# Tuning a minibinder against a Microvirga GYD domain protein

Our target is a GYD domain-containing protein from Microvirga: MPTYISYGRYSRDAMRGMLAHPEDRTGPVSRLFESCGGRLINYFLTPGCEFDWVVLAEAPNEESMITVVLTVTGTGGVANIRTARALTGPEAMQMLQKSSEAARSFKSAGHAASPGQTA

And here is our starting minibinder, 71 residues long: SNFVYSEDFLELLQDVLKDAQAELDEKIEAFENAGGLSKKERKKYYKETGELRKLIAVIEKVIALILKANA

In silico complex, binder last:
Amino acid sequence: MPTYISYGRYSRDAMRGMLAHPEDRTGPVSRLFESCGGRLINYFLTPGCEFDWVVLAEAPNEESMITVVLTVTGTGGVANIRTARALTGPEAMQMLQKSSEAARSFKSAGHAASPGQTA
Amino acid sequence: SNFVYSEDFLELLQDVLKDAQAELDEKIEAFENAGGLSKKERKKYYKETGELRKLIAVIEKVIALILKANA
Repeated sequence: MPTYISYGRYSRDAMRGMLAHPEDRTGPVSRLFESCGGRLINYFLTPGCEFDWVVLAEAPNEESMITVVLTVTGTGGVANIRTARALTGPEAMQMLQKSSEAARSFKSAGHAASPGQTA
Repeated sequence: SNFVYSEDFLELLQDVLKDAQAELDEKIEAFENAGGLSKKERKKYYKETGELRKLIAVIEKVIALILKANA
């Protein structure tokens, strides 16, 4: 199942509510993803970043992720949401291997391919 | 400790504090200027302002911890 990363800010009202009545947001967020055919991997509060929270999730497709984002946005508790397809370490390695091979072919019009000396 | 809180997060907390303080001041002023409040209305006032004072204290403590951690 494809992996996604999503991050953003809390509104002033949401932060106030969480400080007044602290709760673990993992449960509600997990159920939202499950309702859209996905799965929450992890949720983090990230007060050291320019964004307040980060979500790692699995979802079957972009439409499922858009549904989650629209649902969360409509509640008004979050802002400045960014969502991206995320690659695992093995996926990233396979894509880098394909890019390296493509670059060799692209450079090879009358030239010897460069040695694979990139570590 | 080497943990650093962002200016964005600190500003968010400072804004929440300012909003809560303004709400408390407004409720106190309304209560002091009110005439003939019922027993139910007085009980509501003390409950709501008590909850706001607790929230303000929590926010102030968190801000103080952030400022110390960022020093």

Let's walk across the site. A helical part of the target presents hydrophobic Met15, Leu19 and Ala20 beside positively charged Arg12 and Arg16. Its loops contribute Arg9 through Ser11 and Pro47 through Glu50, and a strand adds Asp52. The binder meets this surface with an N-terminal loop and two helices.

Every structure and binding change here is computed by a model, not measured. Each trial edits the working design, meaning the best binder so far, and is judged against it.

## Trial 1

We begin with p.Tyr5Leu and p.Asp15Gln. The binder's loop tyrosine rests against target Pro47, and its first-helix aspartate against target Arg12.

Predicted affinity falls, so we keep the starting design. Both replacements retain those partners, leaving the loss without a clear explanation.

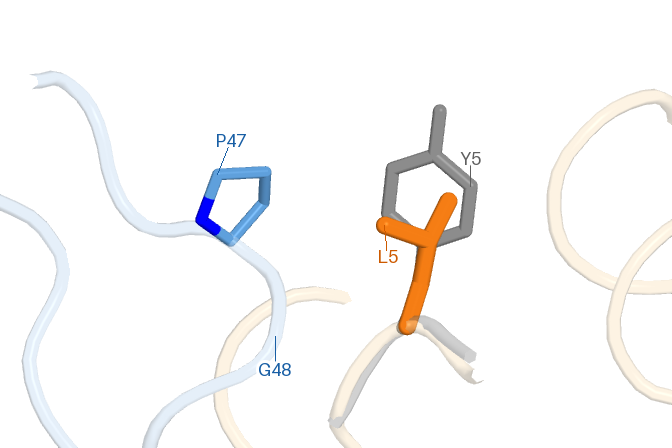
Here is p.Tyr5Leu, old side chain gray and new orange, with target Pro47 and Gly48 in blue. Here and below, any dashes link polar atoms that lie close in one sampled model; the discussion ignores those that don't recur across predictions.

## Trial 2

Next come p.Ser6Phe and p.Val16Tyr. The loop serine hydrogen-bonds to the target backbone at Pro47 and Cys49, while the first-helix valine meets target Arg12, Met15 and Arg16.

Predicted affinity falls sharply. The model cannot place this variant reliably; perhaps one of the large rings crowds the interface.

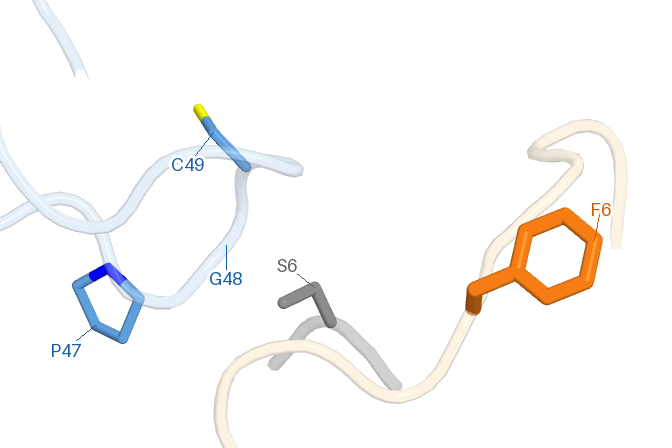
The p.Ser6Phe edit, overlaid on the earlier pose, with target Pro47, Gly48 and Cys49.

## Trial 3

Now take p.Val4Lys and p.Leu55Ile. The loop valine only grazes target Gly48. The leucine, on the second helix, lies against target Arg16, Leu19 and Ala20.

Predicted affinity rises, and both edits enter the working design. The lysine remains peripheral, and the isoleucine keeps only target Ala20, so the contacts don't explain this gain.

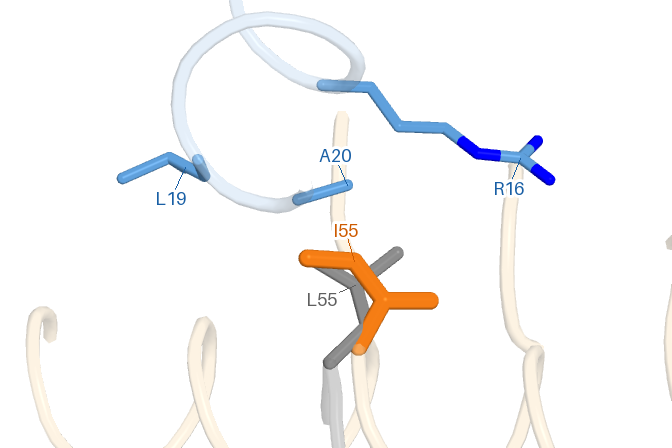
The p.Leu55Ile edit beside target Arg16, Leu19 and Ala20.

## Trial 4

On the first helix, we have p.Asp8Asn and p.Phe9Ala. The aspartate makes a backbone hydrogen bond to target Arg9 and touches Glu50; the phenylalanine contacts target Met15 and Pro47.

The result is a large fall in predicted affinity. No dependable binding arrangement emerges. Removing the ring plausibly leaves a hydrophobic gap, although the asparagine may contribute.

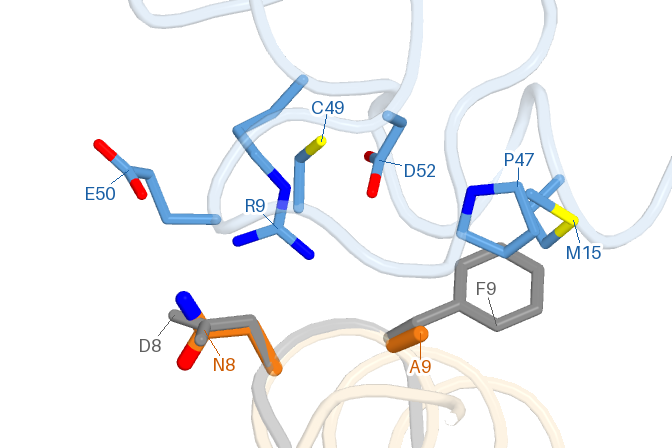
Edits p.Phe9Ala and p.Asp8Asn, overlaid on the earlier pose, with target Arg9, Met15, Pro47 and Glu50.

## Trial 5

What about p.Lys4Glu with p.Val16Ile? The lysine brushes target Gly48, and the valine sits among target Arg12, Met15 and Arg16.

Predicted affinity falls steeply, and the binder's placement becomes uncertain. Isoleucine may overfill a snug space, or the reversed charge may suit the acidic target loop poorly.

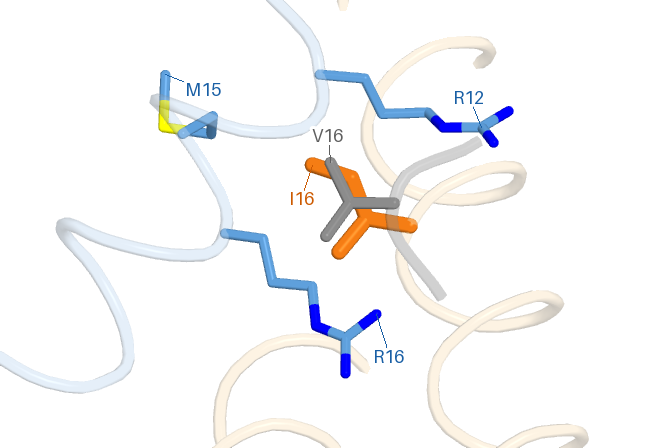
The p.Val16Ile edit among target Arg12, Met15 and Arg16.

## Trial 6

Here we pair p.Leu13His with p.Ile55Leu. The first-helix leucine touches target Met15, and the isoleucine touches target Ala20.

Predicted affinity rises, so we carry both forward. Histidine reaches target Met15 and Leu19, while the restored leucine regains target Arg16 and Leu19. Broader coverage of this helix may outweigh losses elsewhere: binder Asp8 leaves target Glu50, and binder Asp15 loses a salt bridge to target Arg12.

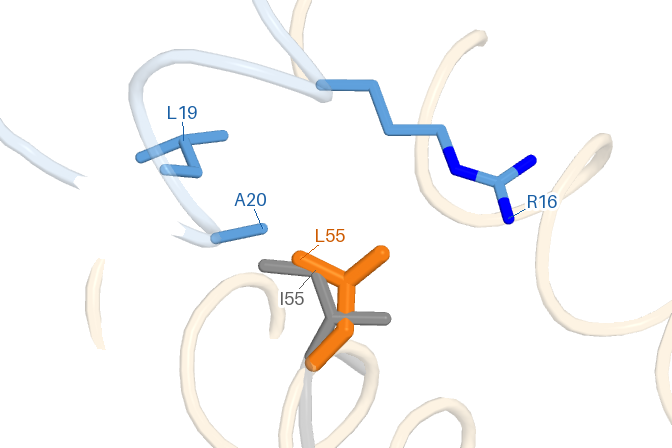
The p.Ile55Leu edit beside target Arg16, Leu19 and Ala20.

## Trial 7

Consider p.Tyr5Phe and p.Leu52Lys. The tyrosine leans on target Pro47, and the second-helix leucine just reaches target Arg16.

This time predicted affinity falls a long way. Phenylalanine preserves the proline contact, but lysine puts positive charge near target Arg16. Repulsion is a likely reason, though we can't exclude the missing hydroxyl.

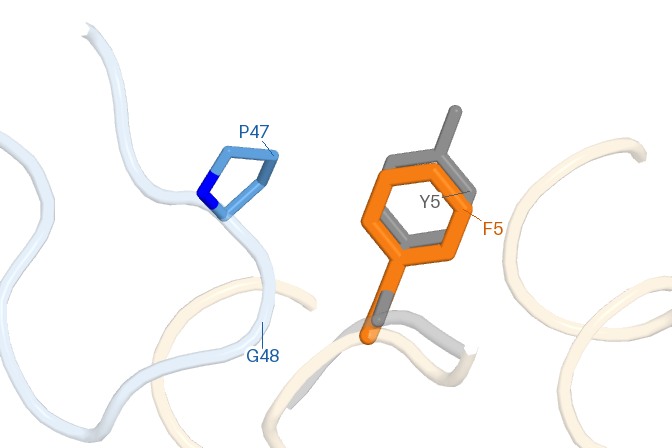
The p.Tyr5Phe edit with target Pro47 and Gly48.

## Trial 8

Now we have p.Lys4Tyr and p.Asp8Pro. The lysine skims target Gly48, while the aspartate's backbone hydrogen-bonds to target Arg9.

Predicted affinity falls heavily. Without a trustworthy complex we can only speculate, but proline's constrained ring could disturb the backbone geometry behind that bond.

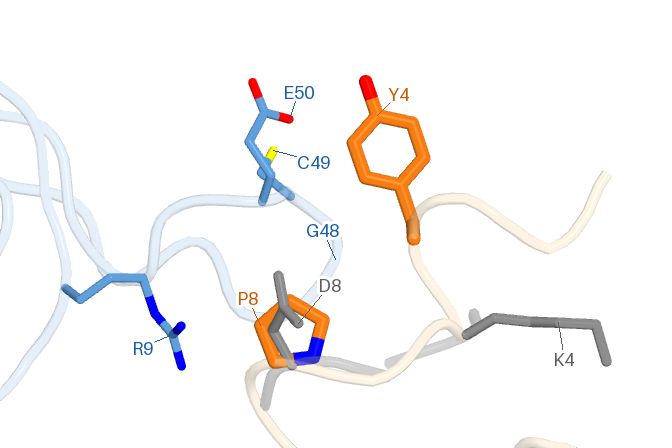
Edits p.Lys4Tyr and p.Asp8Pro, overlaid on the earlier pose, with target Arg9, Gly48, Cys49 and Glu50.

## Trial 9

This trial combines p.Asp8Glu, p.Leu12Asn and p.Tyr45Phe. The aspartate bonds to target Arg9, the first-helix leucine contacts target Arg12 and Met15, and the second-helix tyrosine has no consistent target partner.

We see predicted affinity fall sharply. Glutamate touches target Arg9 and Glu50 without the backbone bond, asparagine retains only target Met15, and phenylalanine stays uninvolved. Binder Asp15 regains its salt bridge and binder Ser6 settles against target Cys49, apparently too little to offset the lost bond and hydrophobic surface.

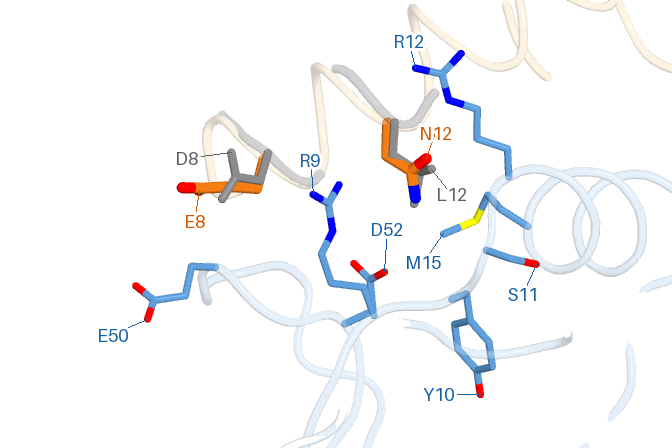
Edits p.Leu12Asn and p.Asp8Glu with target Arg9, Arg12, Met15 and Glu50.

## Trial 10

Take p.Ser6Gln with p.Leu12Val. The serine hydrogen-bonds to target Pro47 and Cys49, and the leucine lies across target Arg12 and Met15.

The fall in predicted affinity is large, and the model finds no convincing fit. Valine may be too short to replace leucine, or glutamine may unsettle the loop pairing.

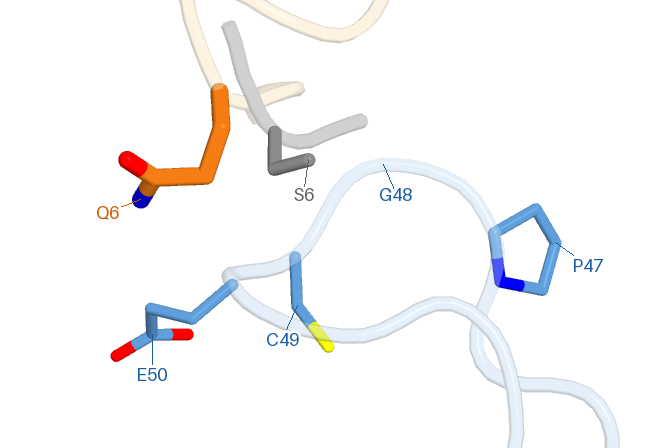
The p.Ser6Gln edit beside target Pro47 through Glu50.

## Trial 11

Next are p.Leu12Lys and p.Val62Tyr. The leucine meets target Arg12 and Met15, while the second-helix valine lightly brushes target Leu19.

Predicted affinity falls steeply. Notice that the new contacts look attractive: lysine keeps target Met15 and forms a salt bridge with Asp52, tyrosine meets target Leu19, and binder Asp8 pairs with target Arg9. But that aspartate loses its backbone bond and approaches the like-charged target Asp52. Binder Ser6 also loses a hydrogen bond to target Pro47, and binder Val16 leaves target Met15. The new pairings seem to cost the surrounding fit.

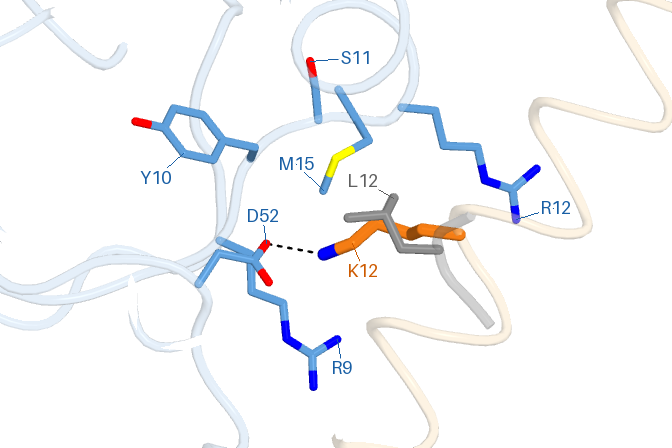
The p.Leu12Lys edit with target Arg9, Arg12, Met15 and Asp52.

## Trial 12

Now consider p.Leu12Met, p.His13Met and p.Leu55Ala. On the target, the old residues touch Arg12 and Met15; Met15 and Leu19; and Arg16, Leu19 and Ala20, respectively.

Predicted affinity falls far below that of the working design. The new contacts are uncertain, but flexible methionines and a short alanine may cover the target helix less snugly.

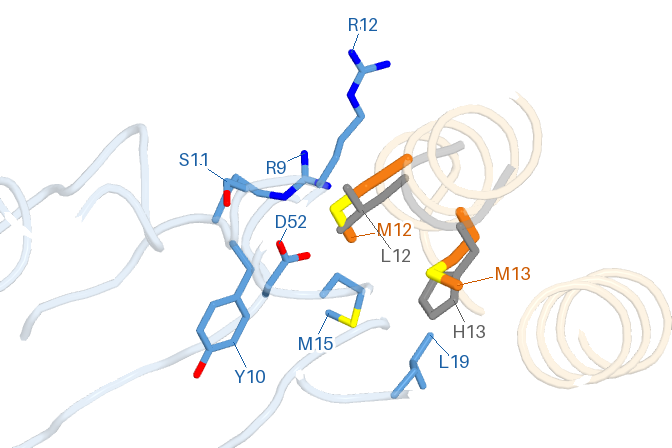
Edits p.Leu12Met and p.His13Met with target Arg12, Met15 and Leu19.

## Trial 13

Here come p.Ser6His, p.Asp8Leu and p.Ile59Thr. The serine bonds to target Pro47 and Cys49, the aspartate to target Arg9, and the second-helix isoleucine grazes target Leu19.

Predicted affinity rises, and all three join the working design. Histidine keeps the backbone-to-backbone bond with target Pro47 and lies along Gly48, Cys49 and Glu50. Leucine keeps the backbone bond to target Arg9 and touches Glu50. Threonine settles against target Leu19, which binder Val16 also gains while leaving target Arg12.

Removing negative charge near target Glu50 while preserving those backbone bonds may help, but we can't credit any edit alone.

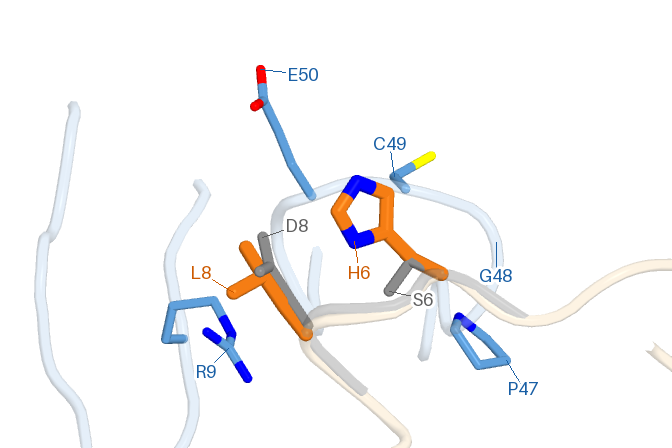
Edits p.Ser6His and p.Asp8Leu with target Arg9 and Pro47 through Glu50.

## Trial 14

On the second helix, we try p.Leu55Ile and p.Thr59Leu. The leucine spans target Arg16, Leu19 and Ala20, and the threonine shares target Leu19.

Predicted affinity falls sharply, with no reliable placement to inspect. Isoleucine at binder position 55 was part of an earlier gain, so the trouble may lie with the new leucine or the combination.

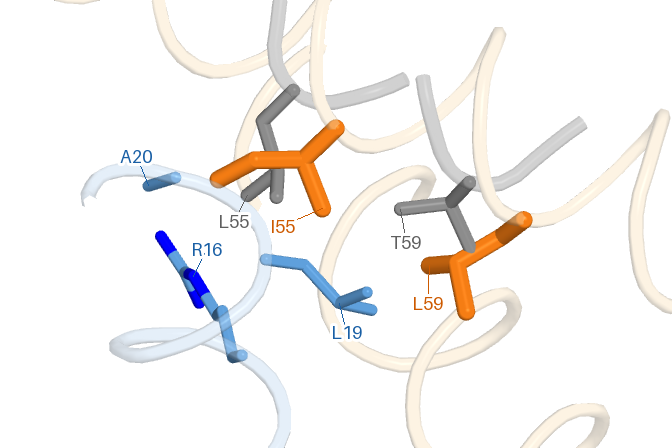
Edits p.Leu55Ile and p.Thr59Leu with target Arg16, Leu19 and Ala20.

## Trial 15

What happens with p.Leu12Asn and p.Asp19Asn? The leucine contacts target Arg12 and Met15, and the first-helix aspartate forms a salt bridge with that same arginine.

There is a large fall in predicted affinity. Binder Asn12 keeps target Met15 and hydrogen-bonds to the backbone of target Tyr10, binder Asn19 merely touches the arginine, and binder Val16 loses target Leu19. The new bond probably cannot repay the lost charge pairing and hydrophobic contact.

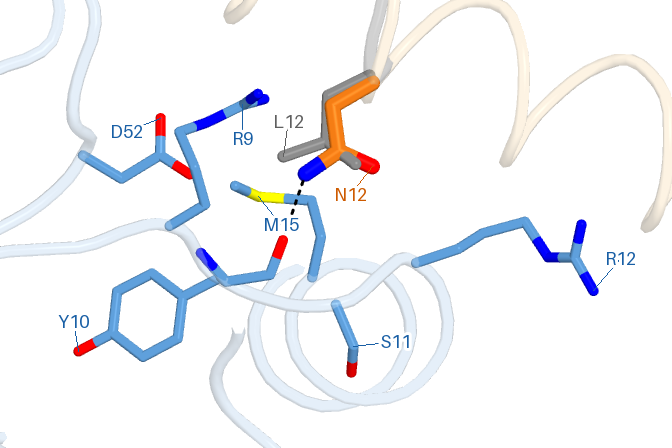
The p.Leu12Asn edit with target Tyr10, Arg12 and Met15.

## Trial 16

We turn to p.Phe9Met and p.Asp19Ser. The phenylalanine rests on target Pro47, and the aspartate pairs with target Arg12.

Predicted affinity falls heavily. The modelled complex is too uncertain to read, but losing a flat ring and a complementary charge could each matter.

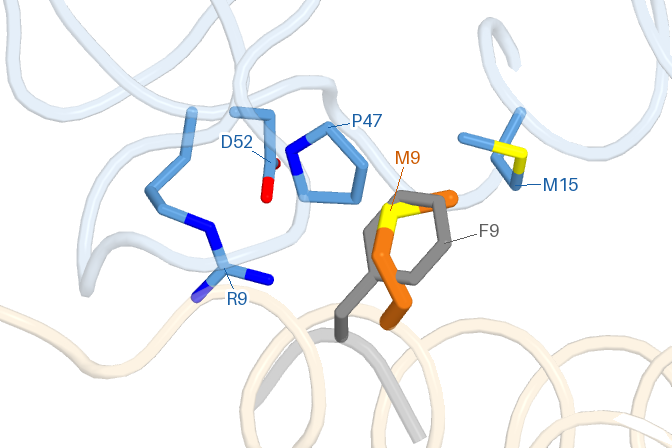
The p.Phe9Met edit, overlaid on the earlier pose, with target Arg9, Met15, Pro47 and Asp52.

## Trial 17

Now take p.Phe9Gln and p.Leu12Trp. The phenylalanine meets target Pro47, and the leucine meets target Arg12 and Met15.

Predicted affinity falls steeply, and no credible arrangement emerges. Glutamine may be too polar for its surroundings, and tryptophan too bulky.

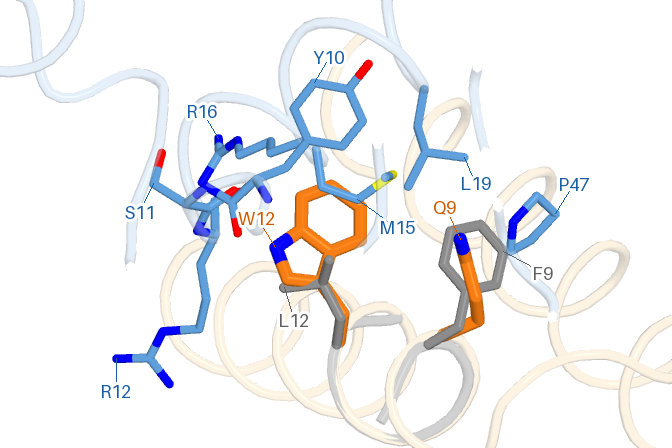
Edits p.Leu12Trp and p.Phe9Gln, overlaid on the earlier pose, with target Arg12, Met15 and Pro47.

## What this target wants

Our best design comes from trial 13: SNFKYHELFLELHQDVLKDAQAELDEKIEAFENAGGLSKKERKKYYKETGELRKLIAVTEKVIALILKANA

It differs from the start by p.Val4Lys, p.Ser6His, p.Asp8Leu, p.Leu13His and p.Ile59Thr. Its predicted affinity is far higher, and its interface is modelled with confidence.

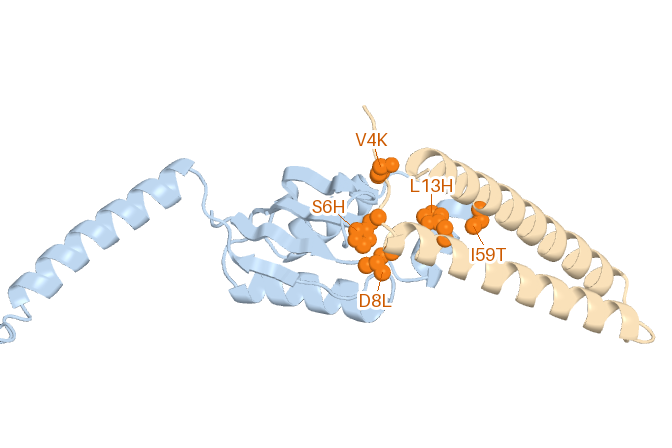
The final complex, target pale blue and binder pale orange, with side chains that differ from the start as orange spheres.

So what do the predictions favor? Edits always came together, so each preference is an inference.

At the target loops, they favor aromatic binder residues Phe3, Tyr5 and Phe9 around target Pro47, with backbone hydrogen bonds from binder positions 6 and 8. Histidine and leucine serve there in the best design.

Along the target helix, they favor closely fitted hydrophobic side chains at binder Leu12, Val16 and Leu55, with binder His13 and Thr59 helping to cover target Leu19. Every variant replacing binder Leu12 fares far worse, whether the substitute is smaller, larger, more flexible or polar. Acidic binder Asp19 and Glu23 complete the fit by pairing with target Arg12 and Arg16.

The predictions argue against removing the ring of binder Phe9, enlarging Val16, neutralizing Asp19, or placing positive charge beside target Arg16. And they favor keeping the hydrophobic fit around target Met15 over trading it for a new hydrogen bond or salt bridge.